# Side-chain requirements for a minibinder against a Hymenobacter acyl-CoA thioesterase

An exposed β-strand edge poses a mixed chemical problem: its backbone needs hydrogen-bonding partners, while its side chains may have very different needs. On the acyl-CoA thioesterase from Hymenobacter, such an edge placed phenylalanines and leucines directly beside arginines.

The target sequence was: MSESASASFRFARLLTVVEADIDELNHVNNVQYVRFVQDTAAAHWQAAFPAGEREQYIWVVLEHRVRYHKPAFLGEELRCTTWIGEVRGAQSQRFVRIERAADGVLLCEAETQWVLLDPSTQRPKRVTPEVEQRLRVAKW

The starting 78-residue minibinder was: MAIEIERARVTPDKDGLKITIEDADGEVELVIPIGTSKTVTLTDLDDPNVTYTIRIRAFRGDDGKPAYAVELLKTVRR

Folding the sequences together gives this model.
């Protein structure tokens, strides 16, 4: 089987489901998965761009598309994996998968359209090859 | 990305990560200390003529727990 060329790099982090994540039905609140999605994207960005460099950029979300597969419960470890899809102009497509860390079961997946803005003008700013490359390769 | 990595089990291990991967040849276990990386070659679960060479780098995430980056270095088809 051929490997998809668009998925050659991934960033992942672990998190533990805590009481604050749980709804009245005793599983992770669906809205909380969106927080996990955004926090994972932020973690990747922060790993790739040191604090002094990040001040040149503002990322805002245009759209989240979120699909829920299975519940997660208090105390479970989750693996949150993210990678960049298409970059076009000021926009970057980003994927996130949230899986149970112990067995790899998919719990939630998302596609997010991010827009890069210039902090001084707050207008869209082109995602340069240098920025894109930093997000596709683990040189940091 | 190779489905073997997507299905991998990942747990914290001391100051690093333990990653258990099942490929066509069996189970591979990696222990990757924070600040280090390991490179592994895996055989595709469905096609024994396909292998993946991947690098996994472990580091400390924003929440103080391990995070990691996975980079596909090479796919070989025979």
């Amino acid at each position: 089987m051929s490997e998809s060329a668009s998925a050659s790099f991934r960033f992942a982090r672990l998190l533990t489901v805590v009481e604050a994540d749980i709804d009245e039905l005793n599983h992770v609140n669906n809205v909380q998965y969106v927080r996990f999605v955004q926090d994972t994207a932020a973690a990747h960005w922060q790993a790739a761009f040191p604090a002094g460099e990040r001040e040149q950029y503002i990322w805002v979300v245009l759209e989240h598309r979120v699909r829920y597969h299975k519940p997660a419960f208090l105390g479970e470890e989750l693996r949150c994996t993210t990678w960049i899809g298409e970059v076009r102009g000021a926009q970057s497509q980003r994927f996130v998968r949230i899986e149970r860390a112990a067995d790899g079961v998919l719990l939630c997946e998302a596609e997010t359209q991010w827009v890069l803005l210039d902090p001084s003008t707050q207008r869209p700013k082109r995602v340069t090859p240098e920025v894109e490359q930093r997000l596709r390769v683990a040189k940091w | 990305m190779a489905i073997e990595i997507e299905r991998a089990r990942v747990t914290p291990d001391k100051d690093g990560l333990k990653i258990t991967i099942e490929d066509a040849d069996g189970e591979v276990e990696l222990v990757i200390p924070i600040g280090t990386s390991k490179t592994v070659t895996l055989t595709d679960l469905d096609d024994p003529n396909v292998t993946y060479t991947i690098r996994i780098r472990a580091f400390r995430g924003d929440d103080g727990k391990p995070a990691y980056a996975v980079e596909l270095l090479k796919t070989v088809r025979r």

Every structure and binding outcome described here came from computation rather than experiment. In the starting model, binder strand 6 lay along this edge, with Y68, V70 and L72 forming backbone hydrogen bonds to target A12, R10 and S8, respectively. Each trial modified the working design, the best obtained up to that point.

## Trial 1. E6H and K65Q

Binder E6, in helix 1, formed a salt bridge with target R10 and a backbone hydrogen bond to R79, while binder K65 grazed target L14, L15 and T16. Predicted binding after E6H and K65Q was far weaker, and both were discarded. The variant could not be placed reliably. Loss of the salt bridge may have contributed, but the changes were not separated.

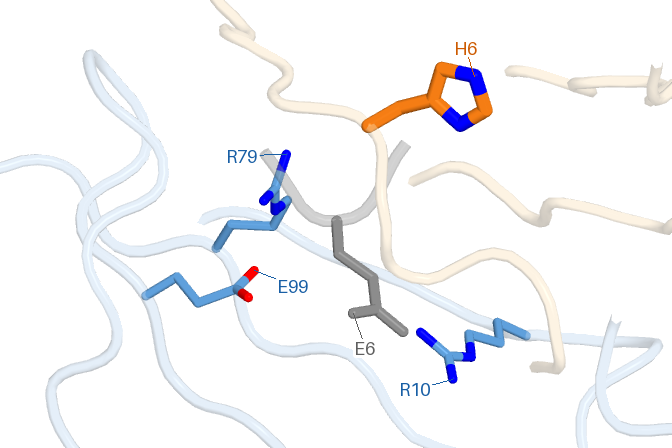
E6H, laid onto the earlier pose near target R10, R79 and E99, with the old side chain gray, the new one orange and target residues blue. Throughout, dashed lines are the polar contacts of just the one model drawn; the text goes by what most predictions agree on, which may be fewer bonds.

## Trial 2. R9I

Binder R9, in strand 1, lightly touched target A101 and A102. R9I was predicted to weaken binding greatly and was rejected. No dependable binding arrangement emerged, which such marginal contacts did not explain.

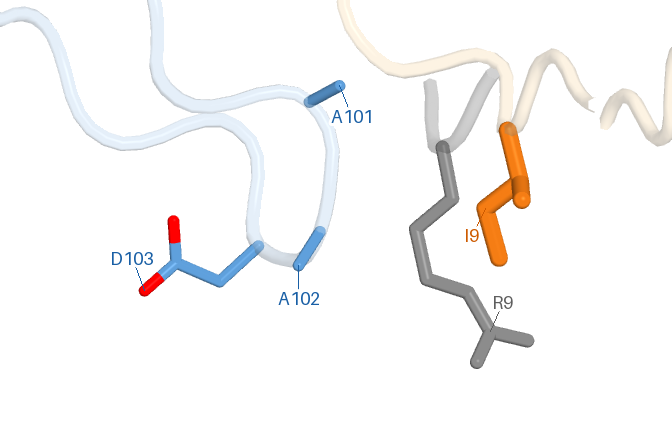
R9I beside target A101, A102 and D103.

## Trial 3. R57M

Binder R57, in strand 5, only just reached target A138. R57M moved computed binding up relative to the working design and was kept. Methionine packed against A138, while binder A69 gained contact with target W140, and binder E71 with target F9. An uncharged, flexible chain probably suited this nonpolar patch better than arginine.

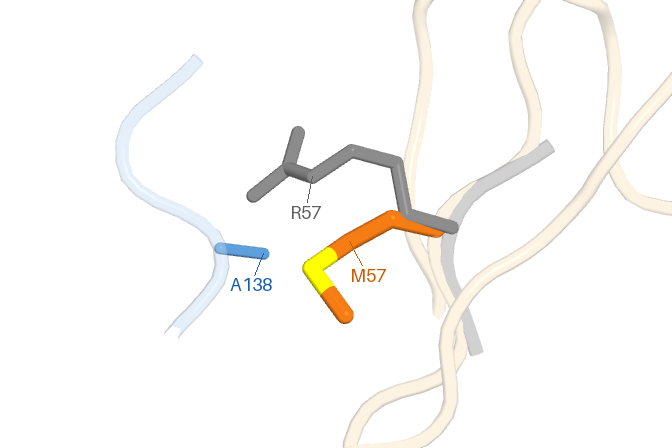
R57M beside target A138.

## Trial 4. F59M and L73H

Binder F59, in strand 5, rested against target F11, A47 and W140; binder L73, in strand 6, had no persistent contact. The predicted effect of F59M with L73H was weaker binding, and the pair was dropped. The binder adopted a different pose, with M59 against target R10. Neither change could be blamed individually.

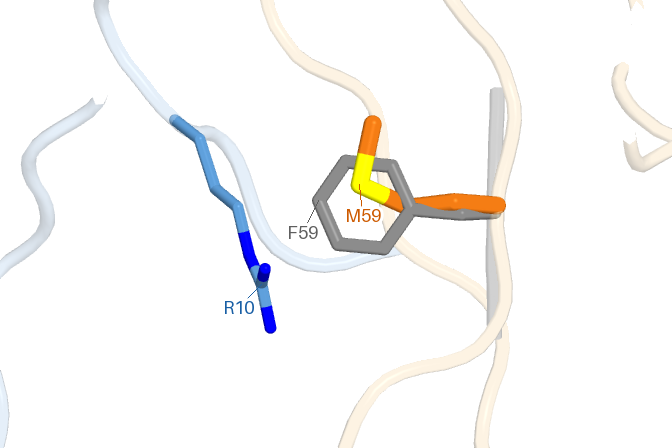
F59M near target R10, with the old binder laid onto the new pose.

## Trial 5. L72S

Binder L72 both packed against target S8 and paired with its backbone. Modelled binding after L72S deteriorated sharply, so leucine stayed. Serine kept both interactions, but the pose shifted, separating binder A69 from target W140 and breaking a salt bridge between binder E6 and target R97. Leucine may have helped hold the strand in position.

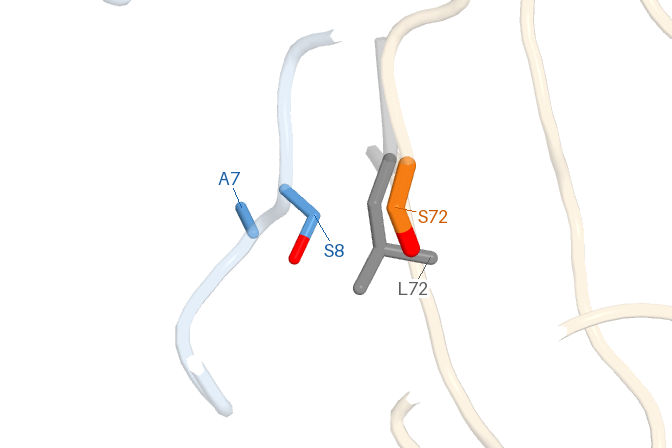
L72S beside target A7 and S8.

## Trial 6. F59M and G61A

In binder strand 5, F59 contacted target F11, A47 and W140, whereas binder G61 had no regular partner. F59M with G61A was predicted to come out ahead of the working design, and both were carried forward. M59 retained target F11 and W140, while A61 made no lasting contact. Methionine may have fitted the aromatic rings well, or alanine may have stiffened the strand; neither effect was isolated.

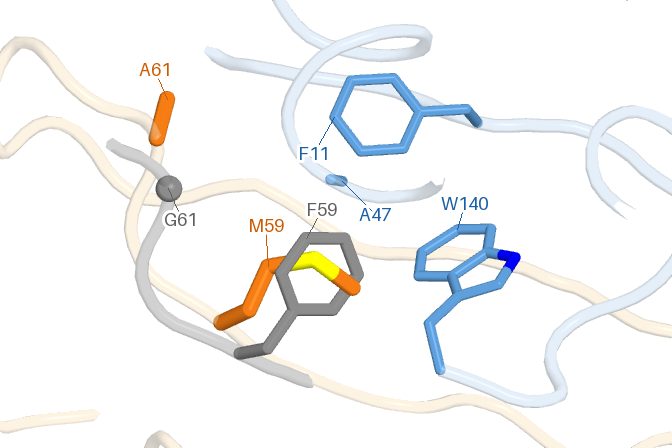
F59M and G61A with target F11, A47 and W140.

## Trial 7. D62E

Binder loop residue D62 lay against Q46 on a target helix. Predicted binding after D62E was stronger, and the change was adopted. Glutamate kept that contact and formed a salt bridge with target R54, which its additional methylene plausibly made easier to reach.

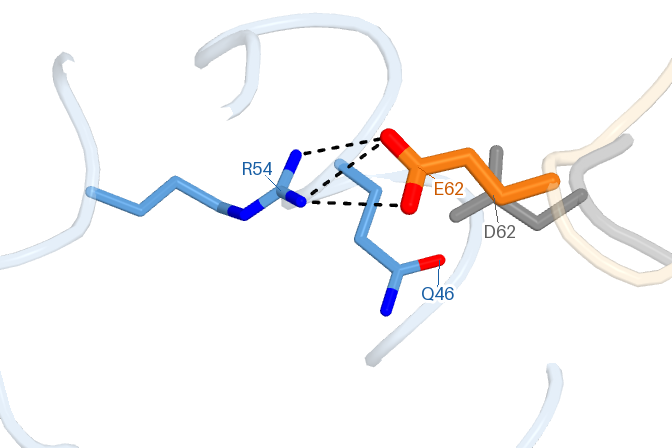
D62E beside target Q46 and R54.

## Trial 8. P12T and A69L

Binder P12, in strand 1, contacted target L14, and binder A69 sat against target F9 and W140. Together, P12T and A69L were predicted to weaken binding greatly and were discarded. T12 added a hydrogen bond to target E77, and L69 met target F11, A138 and W140, but binder M1 lost target A7, S8 and F9. Leucine may have crowded the interface, although threonine could also have been responsible.

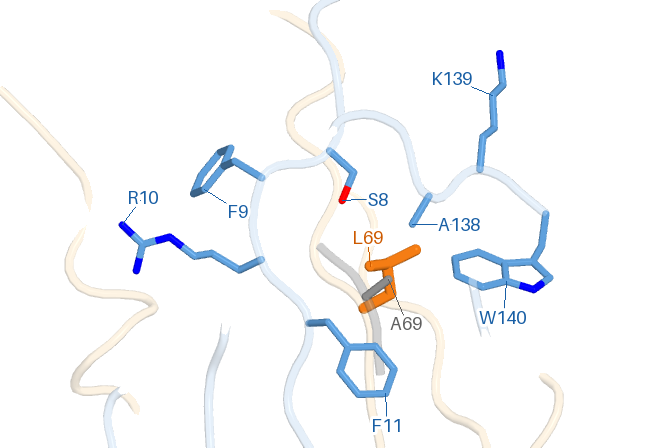
A69L among target residues including F9, F11, A138 and W140.

## Trial 9. A2P

Binder A2, in the N-terminal loop, had no consistent target contact. With A2P, computed binding went up, and proline joined the working design. It made no consistent contact either, so any benefit was presumably indirect, perhaps through restraint of the backbone beside binder M1.

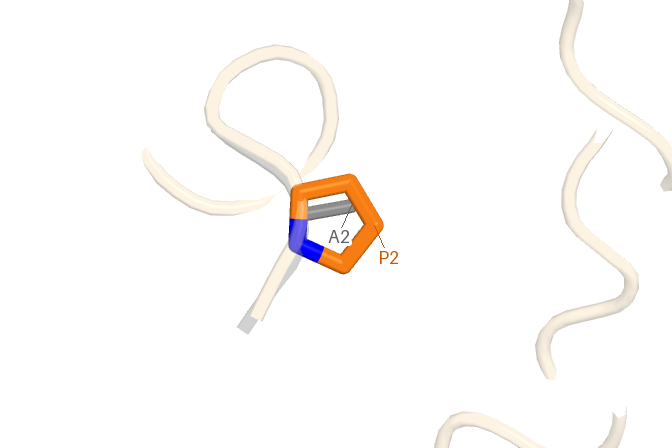
A2P, with no target residue close enough to be drawn.

## Trial 10. L17F

Binder L17, in strand 2, brushed target L14. The expected effect of L17F was weaker binding, and it was not kept. The ring packed against L14 and binder M57 gained target W140, but binder P66 lost its backbone hydrogen bond with L14, and binder K65 left target R13 and L15. The added bulk apparently disturbed strand pairing.

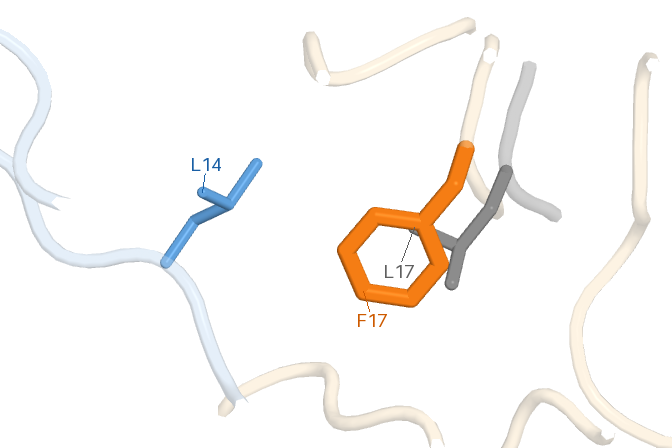
L17F beside target L14.

## Trial 11. D63N

Binder loop residue D63 formed a salt bridge with target R13. Modelled binding after D63N deteriorated, so aspartate remained. Asparagine instead hydrogen-bonded to the backbone of target L14. Because the two side chains are similar in size, the lost charge was the likely cause.

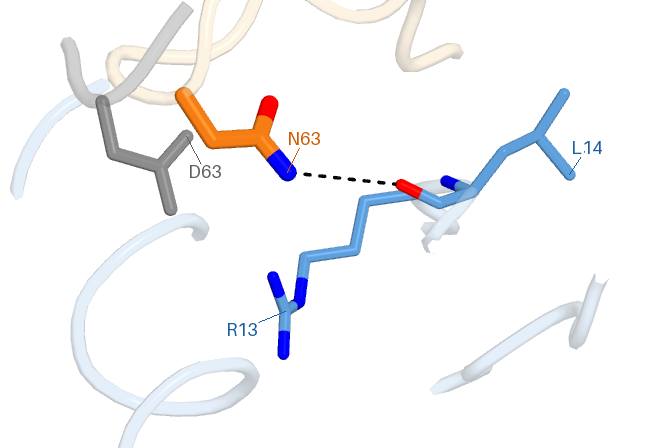
D63N beside target R13 and L14.

## Trial 12. Y68F

Binder Y68 paired with the backbone of target A12 and packed against that residue. Y68F was predicted to fall far behind the working design and was rejected. In a different pose, F68 paired with target S8 and R10 and contacted A7, S8, F9 and A138. The hydroxyl may have favored the original strand register, although the contacts did not show how.

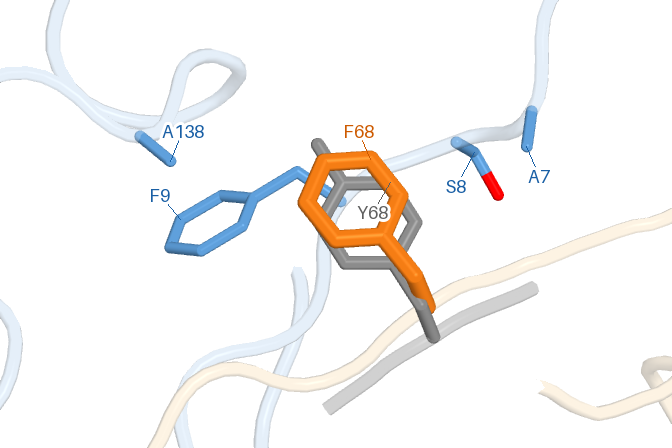
Y68F near target A7, S8, F9 and A138, with the old binder laid onto the new pose.

## Trial 13. E62D

Binder E62 touched target Q46 and formed a salt bridge with R54. Predicted binding after the reversion E62D was weaker, so glutamate stayed. Aspartate made both contacts in this model, suggesting that glutamate's advantage lay in geometry rather than the mere presence of a salt bridge.

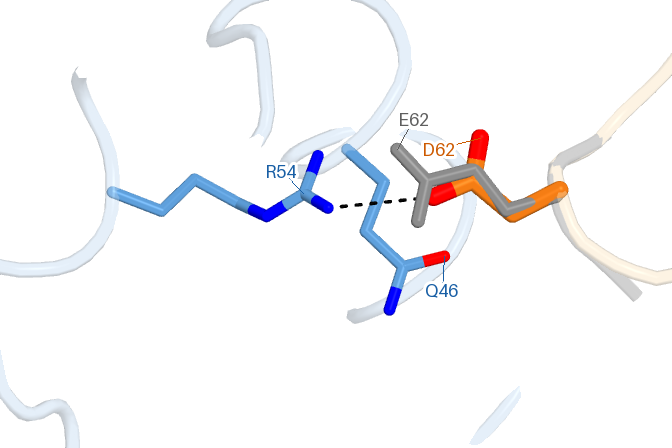
E62D beside target Q46 and R54.

## Trial 14. P12A and R55K

Binder P12 rested on target L14, and binder R55, in strand 5, grazed target A138. P12A with R55K was predicted to leave binding about as it was, and neither was adopted. Binder A12 only skimmed target L14 and E77, K55 remained marginal, and binder E71 gained a hydrogen bond to the backbone of target A138. The changes were either tolerated individually or offset each other.

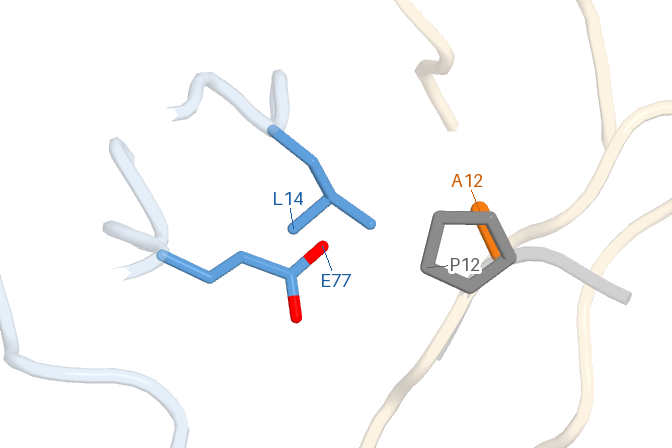
P12A beside target L14 and E77.

## Trial 15. D63P

Binder D63 paired its charge with target R13. D63P sent computed binding far down and was discarded. The complex had no reliable arrangement. Like asparagine, proline removed the charge, but it also constrained the loop, which may explain the larger penalty.

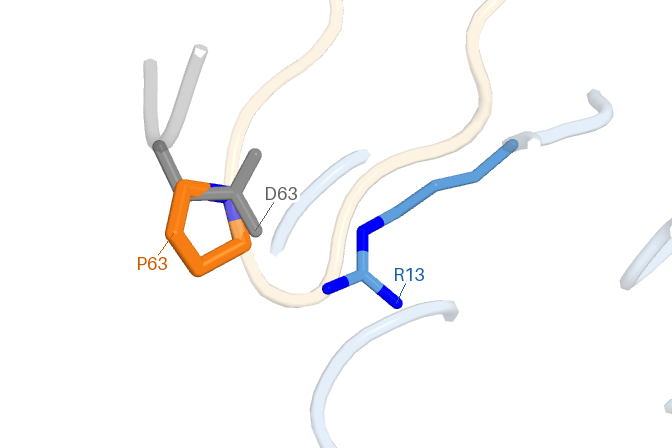
D63P near target R13, with the variant laid onto the earlier pose.

## Trial 16. R55Y

Binder R55 made only glancing contact with target A138. The predicted effect of R55Y was weaker binding, so arginine was retained. Tyrosine packed against target A138 and K139, and binder A69 and E71 also engaged A138, but binder M1 lost target A7, S8 and F9. Gains in one region seemingly cost more in another.

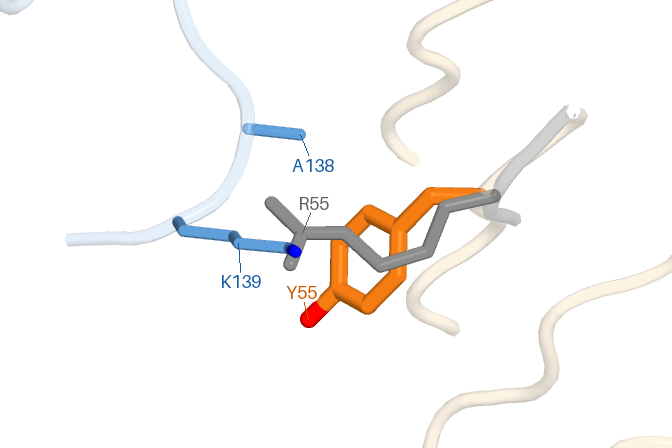
R55Y beside target A138 and K139.

## Trial 17. V70R

Binder V70 paired with the backbone of target R10. Modelled binding after V70R deteriorated severely, and valine was kept. The binder took another pose, in which R70 paired with target R10 and A12 and lay against W140. A long cation probably suited this arginine-bearing edge less well than compact, strand-favoring valine.

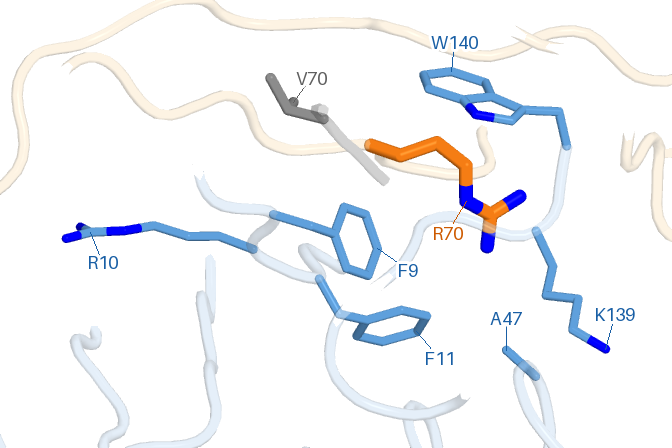
V70R among target residues including F9, R10, F11 and W140.

## Trial 18. E6L

Binder E6 engaged target R10 by a salt bridge and R79 by a backbone hydrogen bond. E6L was predicted to come out behind the working design and was dropped. The pose changed, leaving leucine without a stable target partner. This single change supported the inference that the acidic group mattered.

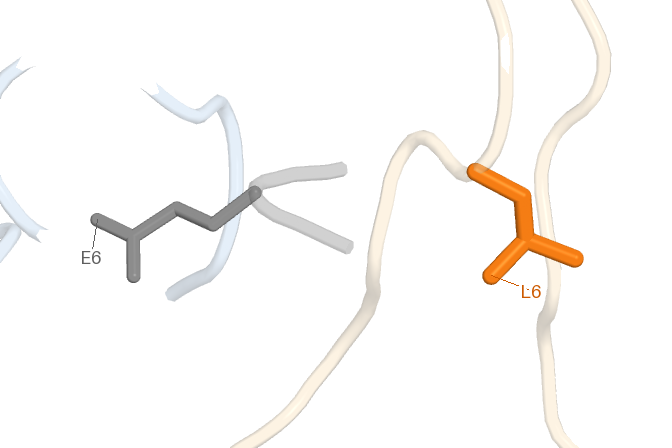
E6L, with the old binder laid onto the new pose and no target residue close enough to be drawn.

## Trial 19. L17S

Binder L17 lay at the fringe of target L14. Predicted binding after L17S was far weaker, and the change was rejected. Serine made no persistent contact, the pose shifted, and binder M1 lost target A7, S8 and F9. Since phenylalanine also fared worse, a medium-sized hydrophobic residue may have been needed to support the binder's fold.

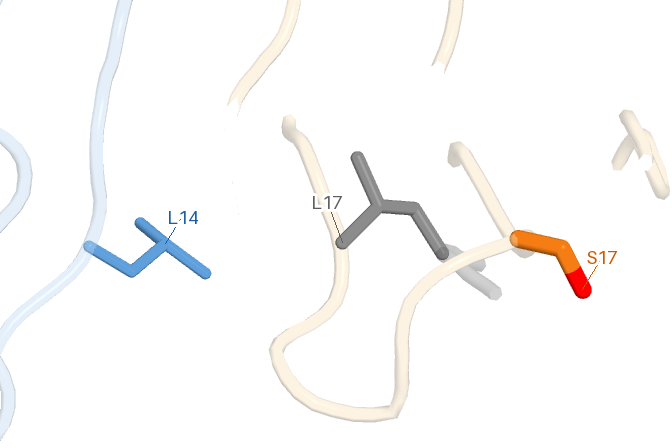
L17S beside target L14.

## What the predictions favored

The best design combined A2P, R57M, F59M, G61A and D62E. Its interface was confidently modelled, and its predicted binding was far better than that of the starting design.

Its sequence was: MPIEIERARVTPDKDGLKITIEDADGEVELVIPIGTSKTVTLTDLDDPNVTYTIRIMAMRAEDGKPAYAVELLKTVRR

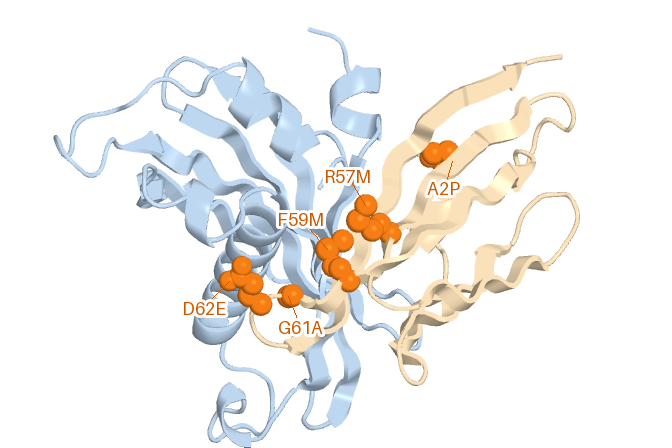
The final complex, with the target pale blue, the binder pale orange and side chains that differ from the start as orange spheres.

The predictions favored an interface built on strand pairing, with binder P66, Y68, V70 and L72 bonded to the backbone of target L14, A12, R10 and S8, and binder M1 to target A7. Side chains mattered even here: tyrosine at 68, valine at 70 and leucine at 72 each far outperformed the alternative tried.

Around this strand, the models favored modest nonpolar side chains: binder M57 against target A138, and binder M59, A67 and A69 against the target's aromatic F9, F11 and W140. They also favored acids facing arginines, with binder E6, E62 and D63 meeting target R10, R54 and R13, respectively. Binder P2 and L17 were preferred despite little or no direct contact.

The predictions argued against removing those charges, shortening binder E62, or making binder position 17 aromatic or small and polar. Extra bulk was likewise disfavored where its new contacts came at the expense of strand pairing or the anchoring of binder M1.